Q: The target is a YCII-related domain-containing protein: MQYMLIFRETDTEFGLRDDPAKAPAYWASWMAYVGALNQAGIVVSGAGLQPPHTATMVRMRDGRRQVQDGPHPDTKEQLGGYFVIDVPDLDAALDWAARSPASAYGSTEVRPVLPPPTQPAG

The starting binder is a nanobody: QWQLVESGGGLVQAGGSLRLSCTASGFTISNFFMGWYRQTAGNEREWVAFIFLDGGTEYADSVKGRFTISRDNAKNTVYLQMNSLKPEDTAVYYCAALDPRRFSRFHWGQGTPVTVSS

This is the structural model for those sequences.
Amino acid sequence: MQYMLIFRETDTEFGLRDDPAKAPAYWASWMAYVGALNQAGIVVSGAGLQPPHTATMVRMRDGRRQVQDGPHPDTKEQLGGYFVIDVPDLDAALDWAARSPASAYGSTEVRPVLPPPTQPAG
Amino acid sequence: QWQLVESGGGLVQAGGSLRLSCTASGFTISNFFMGWYRQTAGNEREWVAFIFLDGGTEYADSVKGRFTISRDNAKNTVYLQMNSLKPEDTAVYYCAALDPRRFSRFHWGQGTPVTVSS
């Protein structure tokens, strides 16, 4: 079963990425986690994302494109990256989510991926 | 073709030293986070040491002060100097490369076995 792991971090963690004193520890924790996922052979896809201030939002209203710089709503936990993983069940996905560095300081949301648009055998 | 090739493993007495090498081909290590992992039978590969784009390093607590990771970008090679080896350090050691922009781009070497006799 496929689940998306959605990593949300605070401004503190986004700031660590480029802090010369703290960035090595920050990236080491992510490399260790990504290494474990890859060794388990469960990664379908994934990416790290640039910090929330690089985001742009686009809406279409009355046929007009509305463009807004900045992240989605003012919350402390902002999207930092994701994986899609293939694991037996939700409990397995939650176990992997708990191991992520994002879960220590922010959160990891686990969301089941929509099944492919095919007819089940019944 | 992306390839990581480890060398320098072998048998060594407790208290001894080894230097592992990992040479990359098909990509430039200066653009990647580079690291060493190790694996004992029946266990996950555990992280040992990382070296980052700016030269910063991090080590697992179990090896701090005894192991040193370094790189030579001109030779496209990463090293792990292992001193004061203990029987607990016995494992297959794997070189790894991670593109920090694409988490799914994680490359393993073939591994080099290290045995530390008591």
């Amino acid at each position: 079963m496929q689940y998306m792991l959605i990593f949300r971090e605070t401004d503190t963690e986004f700031g660590l990425r480029d802090d010369p004193a703290k960035a090595p520890a920050y990236w080491a924790s992510w490399m260790a986690y990504v290494g474990a996922l890859n060794q388990a052979g469960i990664v379908v896809s994934g990416a790290g994302l640039q910090p929330p201030h690089t985001a742009t939002m686009v809406r279409m209203r009355d046929g007009r494109r509305q463009v807004q710089d900045g992240p989605h709503p003012d919350t402390k936990e902002q999207l930092g990256g994701y994986f899609v993983i293939d694991v037996p069940d939700l409990d397995a996905a939650l176990d992997w989510a708990a191991r992520s560095p994002a879960s220590a300081y922010g959160s990891t949301e686990v969301r089941p991926v929509l099944p492919p648009p095919t007819q089940p055998a019944g | 073709q992306w390839q990581l090739v480890e060398s320098g493993g072998g048998l060594v007495q407790a208290g001894g030293s080894l230097r592992l090498s990992c040479t990359a081909s098909g990509f430039t290590i200066s653009n990647f986070f580079m690291g060493w992992y190790r694996q004992t039978a029946g266990n996950e590969r555990e992280w040992v040491a990382f070296i980052f784009l700016d030269g910063g390093t991090e080590y697992a607590d179990s090896v701090k002060g005894r192991f040193t990771i370094s790189r030579d970008n001109a030779k496209n090679t990463v090293y792990l100097q292992m001193n004061s080896l203990k029987p607990e350090d016995t494992a297959v050691y794997y070189c790894a490369a991670l593109d920090p922009r694409r988490f799914s781009r994680f490359h393993w070497g073939q591994g080099t076995p290290v045995t530390v006799s008591s």

How does it sit?

A: With residues numbered sequentially along each chain, binder F33 in CDR1 and F50, F52 and E58 in CDR2 cover the target's helical stretch from P24 to M31. In CDR3, F103 reaches target V34, A47, G48 and F83, while F106 meets target V34, G35 and N38. Framework residues add contacts, including a salt bridge from E44 to target R99. All structures and binding effects here are computed, not measured.

Q: Does the binder swap S104R help or harm binding?

A: Neither, really, by prediction. This CDR3 serine only grazes target N38, V43 and G46, and arginine adds just faint contact with V44 and S45. The parent sequence, meaning the best design so far, stays unchanged.

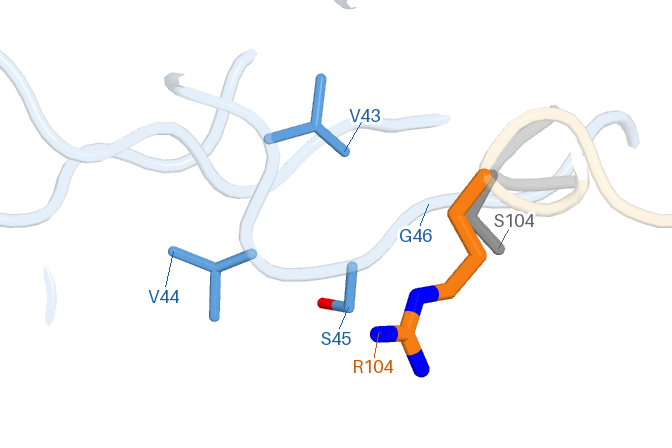
S104R beside target V43, V44, S45 and G46, with the old side chain gray, the new one orange and the target blue. These views use one predicted model apiece and draw its polar contacts as dashes; only those that persist from model to model count as bonds in the text.

Q: Suppose F33L were present. Would the binder be poorer?

A: No, it is predicted to be about as good. Leucine lies against target W27 and M31 as phenylalanine does, apparently supplying a comparable hydrophobic surface. The parent sequence keeps F33.

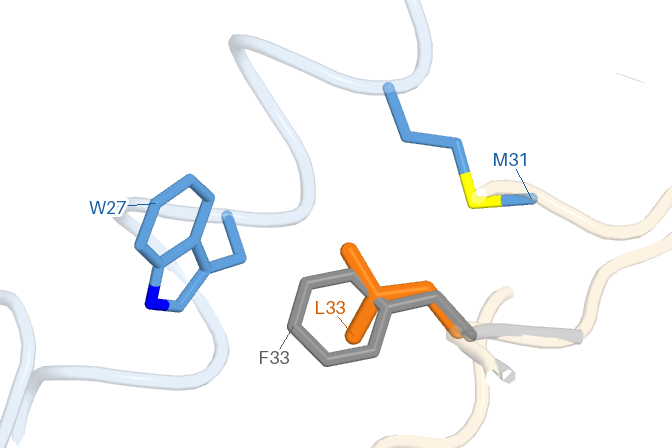
F33L beside target W27 and M31.

Q: How would you characterise the effect of F33W?

A: Favourable: predicted binding improves. The partners remain target W27 and M31, but tryptophan's broader ring system probably covers them more fully. W33 joins the parent sequence.

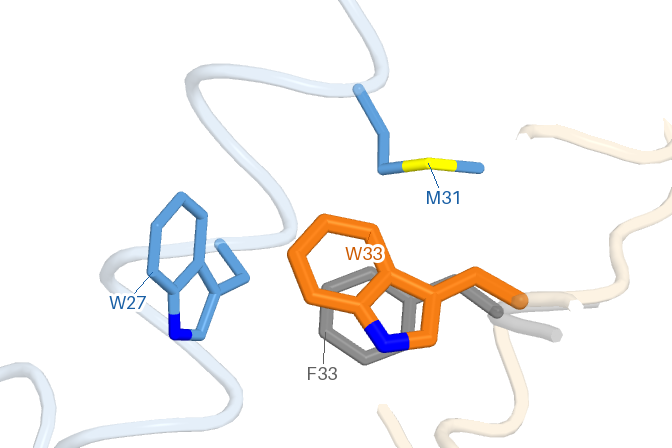
F33W beside target W27 and M31.

Q: Is the W33F/E58D mutant better, worse or tied?

A: Worse in prediction, so it is dropped. Binder W33 rests on target W27 and M31, and binder E58 on target P24, A25 and A28; the mutant cannot be placed reliably. Undoing the tryptophan gain could suffice as an explanation, leaving the shorter aspartate's effect unknown.

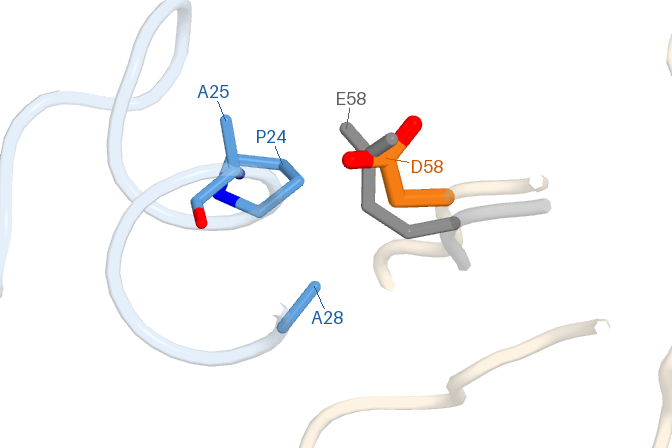
E58D beside target P24, A25 and A28.

Q: Does F103L/F106T outperform the parent sequence?

A: No, it is predicted to underperform, and both phenylalanines stay. Their rings cover target V34, G35, N38, G48 and F83. Smaller side chains may leave that surface underfilled, although the mutant's position is uncertain and neither swap is isolated.

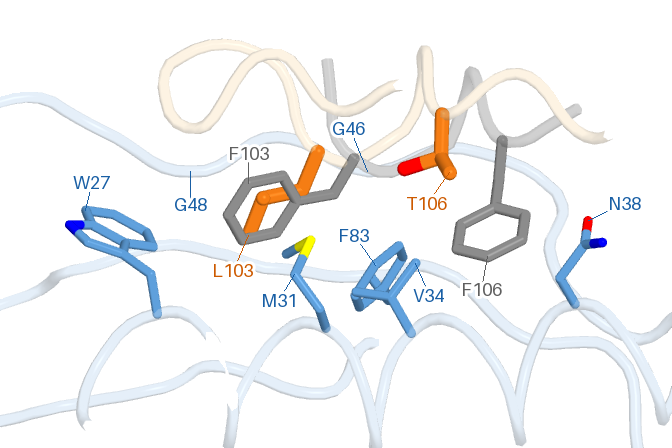
F103L/F106T with target V34, N38, G48 and F83.

Q: Tell me plainly whether F50E/F106E helps or harms.

A: It harms predicted binding greatly and is discarded. Binder F50 touches target A28 and M31, and binder F106 touches target V34, G35 and N38. No dependable arrangement emerges for the mutant; burying charges against this largely nonpolar helix is probably costly.

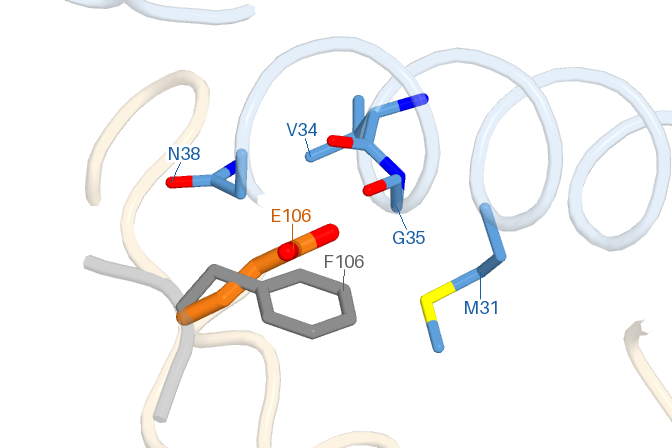
F106E laid onto the earlier pose, near target M31, V34, G35 and N38.

Q: With F52L/L98P, would the binder be poorer?

A: Yes, a far poorer one is expected, so neither swap stays. Binder F52 meets target P24 and W27, and CDR3's L98 meets target M31 and V34. The new contacts are uncertain. Losing the aromatic ring, distorting the backbone with proline, or both could be responsible.

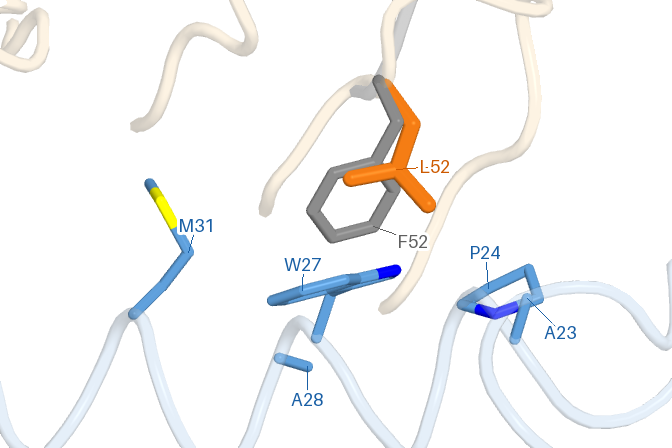
F52L laid onto the earlier pose, near target P24, W27, A28 and M31.

Q: What effect does S104A/F106M have?

A: A favourable one: modelled binding improves, and both swaps carry forward. Binder S104 rests on target S45, whereas A104 nestles against target G46 and F83. Binder M106 retains target V34 and N38 and trades G35 for M31. Both new residues hydrogen-bond through their backbones to target N38, and binder F50 and F103 gain target A32 and W30, respectively. A small residue and a flexible one may together seat the loop more closely.

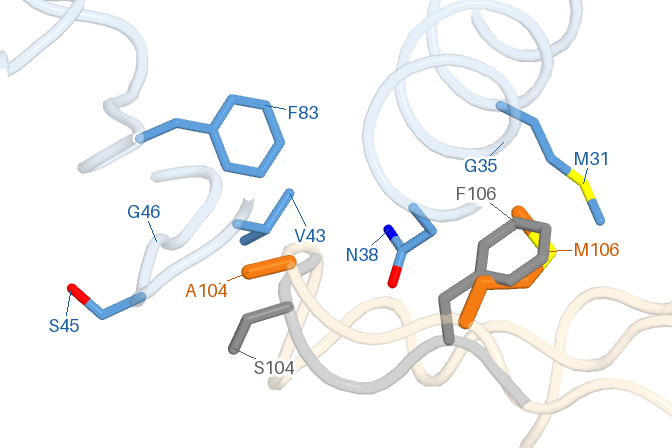
S104A/F106M with target M31, N38, S45, G46 and F83.

Q: How would you tag F52W: better, worse or tie?

A: Worse, by a large predicted margin, so F52 stays. Tryptophan keeps target P24 and W27 but loses A28. Although binder W47 picks up that alanine, contacts with target A25, W30 and A32 are lost elsewhere, suggesting that the bulkier ring shifts the interface.

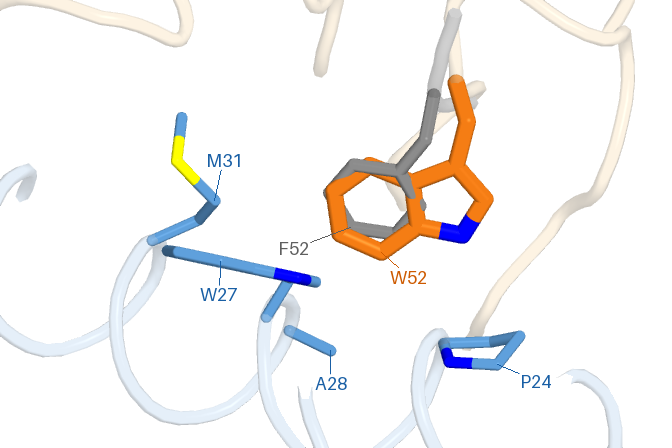
F52W beside target P24, W27, A28 and M31.

Q: Does F50L bind better than the parent sequence?

A: No, it is predicted to bind worse and is set aside. Leucine holds target A28 and M31 but misses A32, and binder F52, L98 and F103 also lose packing. The ring's reach seems to help position the target helix.

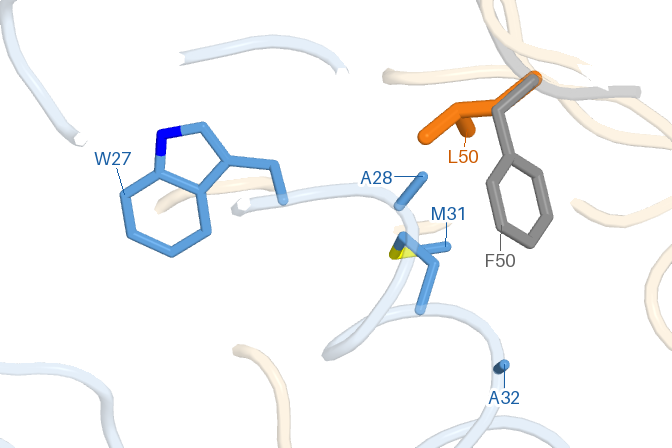
F50L beside target W27, A28, M31 and A32.

Q: Does F52W/T57F help or harm?

A: It harms computed binding severely and is not kept. Binder position 52 loses target P24 and A28, retaining only W27. In CDR2, T57 skims target P24, while F57 finds no lasting partner. F52W is already damaging alone, and the added phenylalanine brings no rescue.

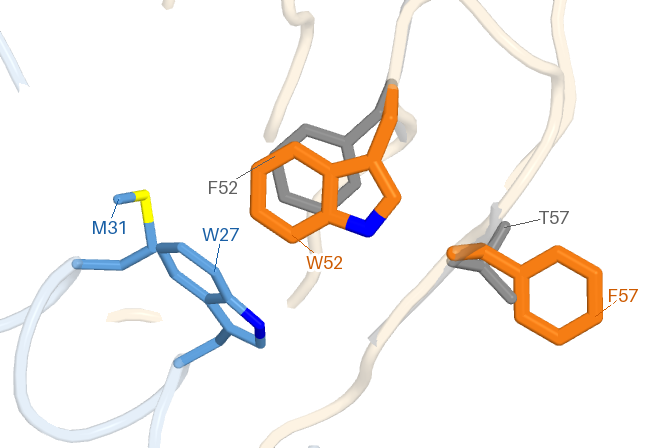
F52W/T57F near target W27 and M31, with the old binder laid onto the new pose.

Q: Suppose the binder carried W33R. Would it be poorer?

A: Yes, far poorer by prediction, so W33 remains. Tryptophan covers target W27 and M31, while the arginine mutant has no trustworthy placement. Since leucine and phenylalanine are tolerated, charge against this hydrophobic patch is the likely problem.

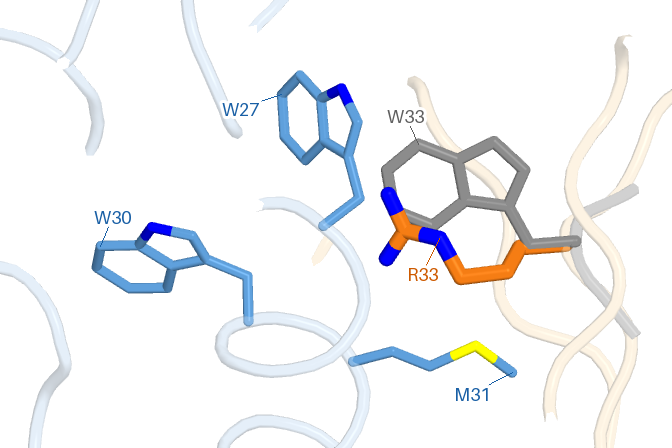
W33R laid onto the earlier pose, near target W27, W30 and M31.

Q: Characterise the effect of F32A/R105I.

A: Favourable: predicted binding improves, and this becomes the parent sequence. CDR1 position 32 has no stable target contact either way, and CDR3 position 105 still only brushes target N38. Binder F52 gains target M31 and binder M106 gains target G35, but some packing and the salt bridge to target R99 disappear. These contacts do not clearly explain the gain.

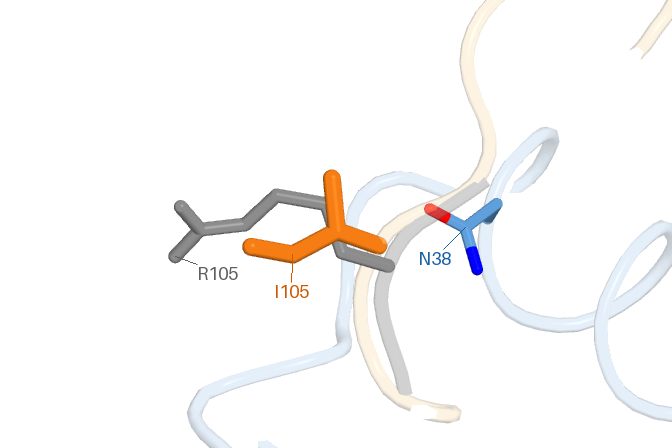
R105I beside target N38.

Q: Better, worse or tie for F50L/A104N?

A: Much worse, as modelled, and it is dropped. Binder F50 spans target A28, M31 and A32, while binder A104 touches target S45 and hydrogen-bonds to N38. The mutant's geometry is unresolved. F50L alone hurts an earlier parent sequence, and asparagine may add an awkward polar group where the loop now sits close.

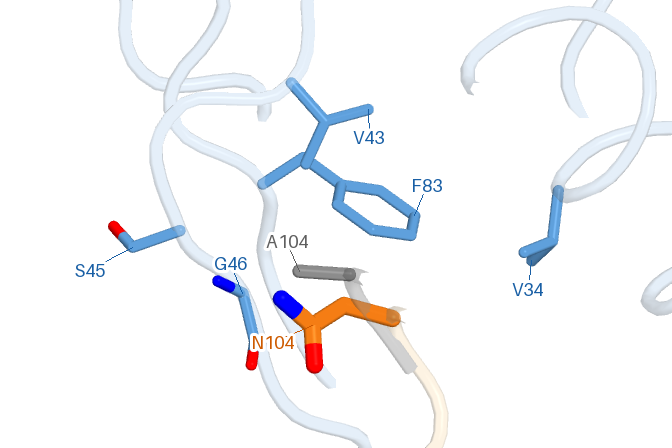
A104N with target V34, V43, S45, G46 and F83.

Q: Does N31D/L53D outperform the parent sequence?

A: Yes, it is predicted to, and both swaps are kept. Neither position, in CDR1 and CDR2 respectively, touches the target consistently before or after. Binder F103 trades target A47 and G48 for W30, binder A104 regains target F83, and binder F52 loses target M31. Added negative charge might act at a distance, but direct contacts offer no explanation.

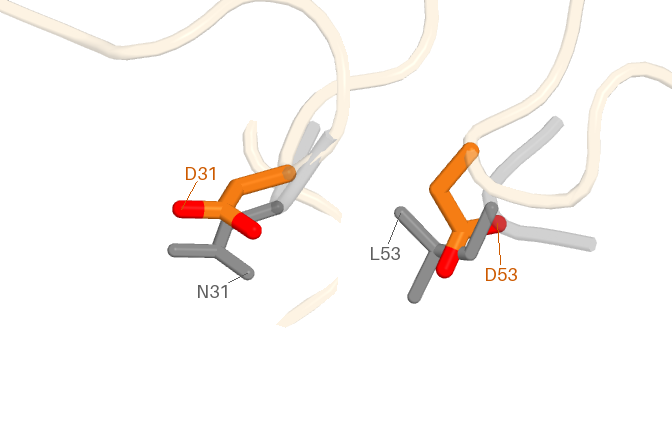
N31D/L53D, with no target residue close enough to draw.

Q: Plainly, does W33Y/F50Y help or harm?

A: Neither, in the predictions, so the parent sequence stands. Binder Y33 keeps target W27 and M31. Binder Y50 keeps target A28 and M31, replacing packing on A32 with a hydrogen bond to its backbone. Together, the tyrosines appear to preserve the aromatic surface.

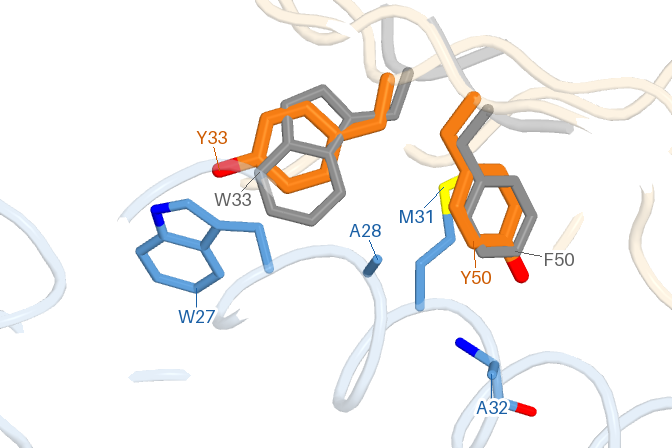
W33Y/F50Y with target W27, A28, M31 and A32.

Q: Would M34W/F50I make a poorer binder?

A: Yes, predicted binding is far poorer, and the mutant is rejected. CDR1 position 34 hardly reaches target M31 with either side chain. Binder I50 keeps target A28 and M31 but loses A32, and binder F52 loses target A28. This echoes F50L, though tryptophan might also crowd the nanobody's core.

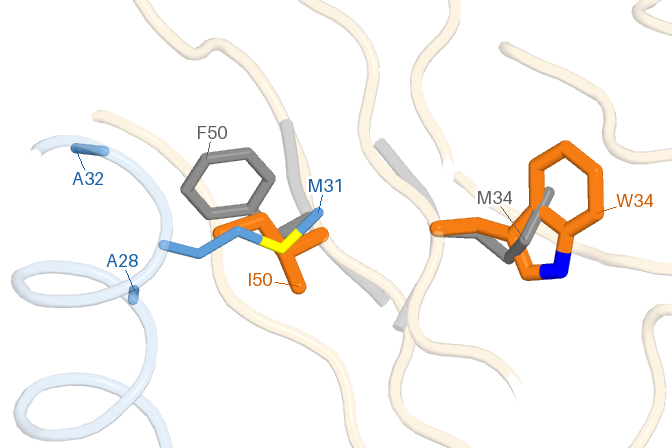
M34W/F50I with target A28, M31 and A32.

Q: Which design is best overall?

A: The one carrying N31D/F32A/F33W/L53D/S104A/R105I/F106M, which has a confidently modelled interface and is predicted to bind far better than the start.

Its sequence is: QWQLVESGGGLVQAGGSLRLSCTASGFTISDAWMGWYRQTAGNEREWVAFIFDDGGTEYADSVKGRFTISRDNAKNTVYLQMNSLKPEDTAVYYCAALDPRRFAIMHWGQGTPVTVSS

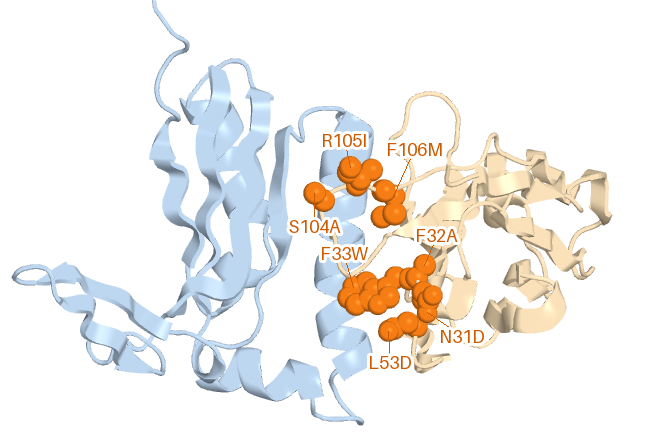
The final complex, with the target pale blue, the binder pale orange and side chains that differ from the start as orange spheres.

Q: What does this target want from a binder?

A: The predictions favour hydrophobic cover for the target helix around W27, A28 and M31. On the binder, that means tryptophan at 33 and phenylalanine at 50 and 52, with paired tyrosines at 33 and 50 about as good. Binder E58, L98 and F103 extend this cover, though none is swapped alone. In CDR3, the favoured pairing is small A104 with flexible M106, whose backbones hydrogen-bond to target N38. F32A/R105I and N31D/L53D are also favoured as pairs, for unclear reasons.

The predictions argue against arginine at binder position 33, tryptophan at 52 and aliphatic replacements at 50. They also disfavour shrinking 103 and 106 together, or putting glutamates at both 50 and 106. Ring size has to suit the site: the same change from phenylalanine to tryptophan is predicted to help at 33 and do great harm at 52.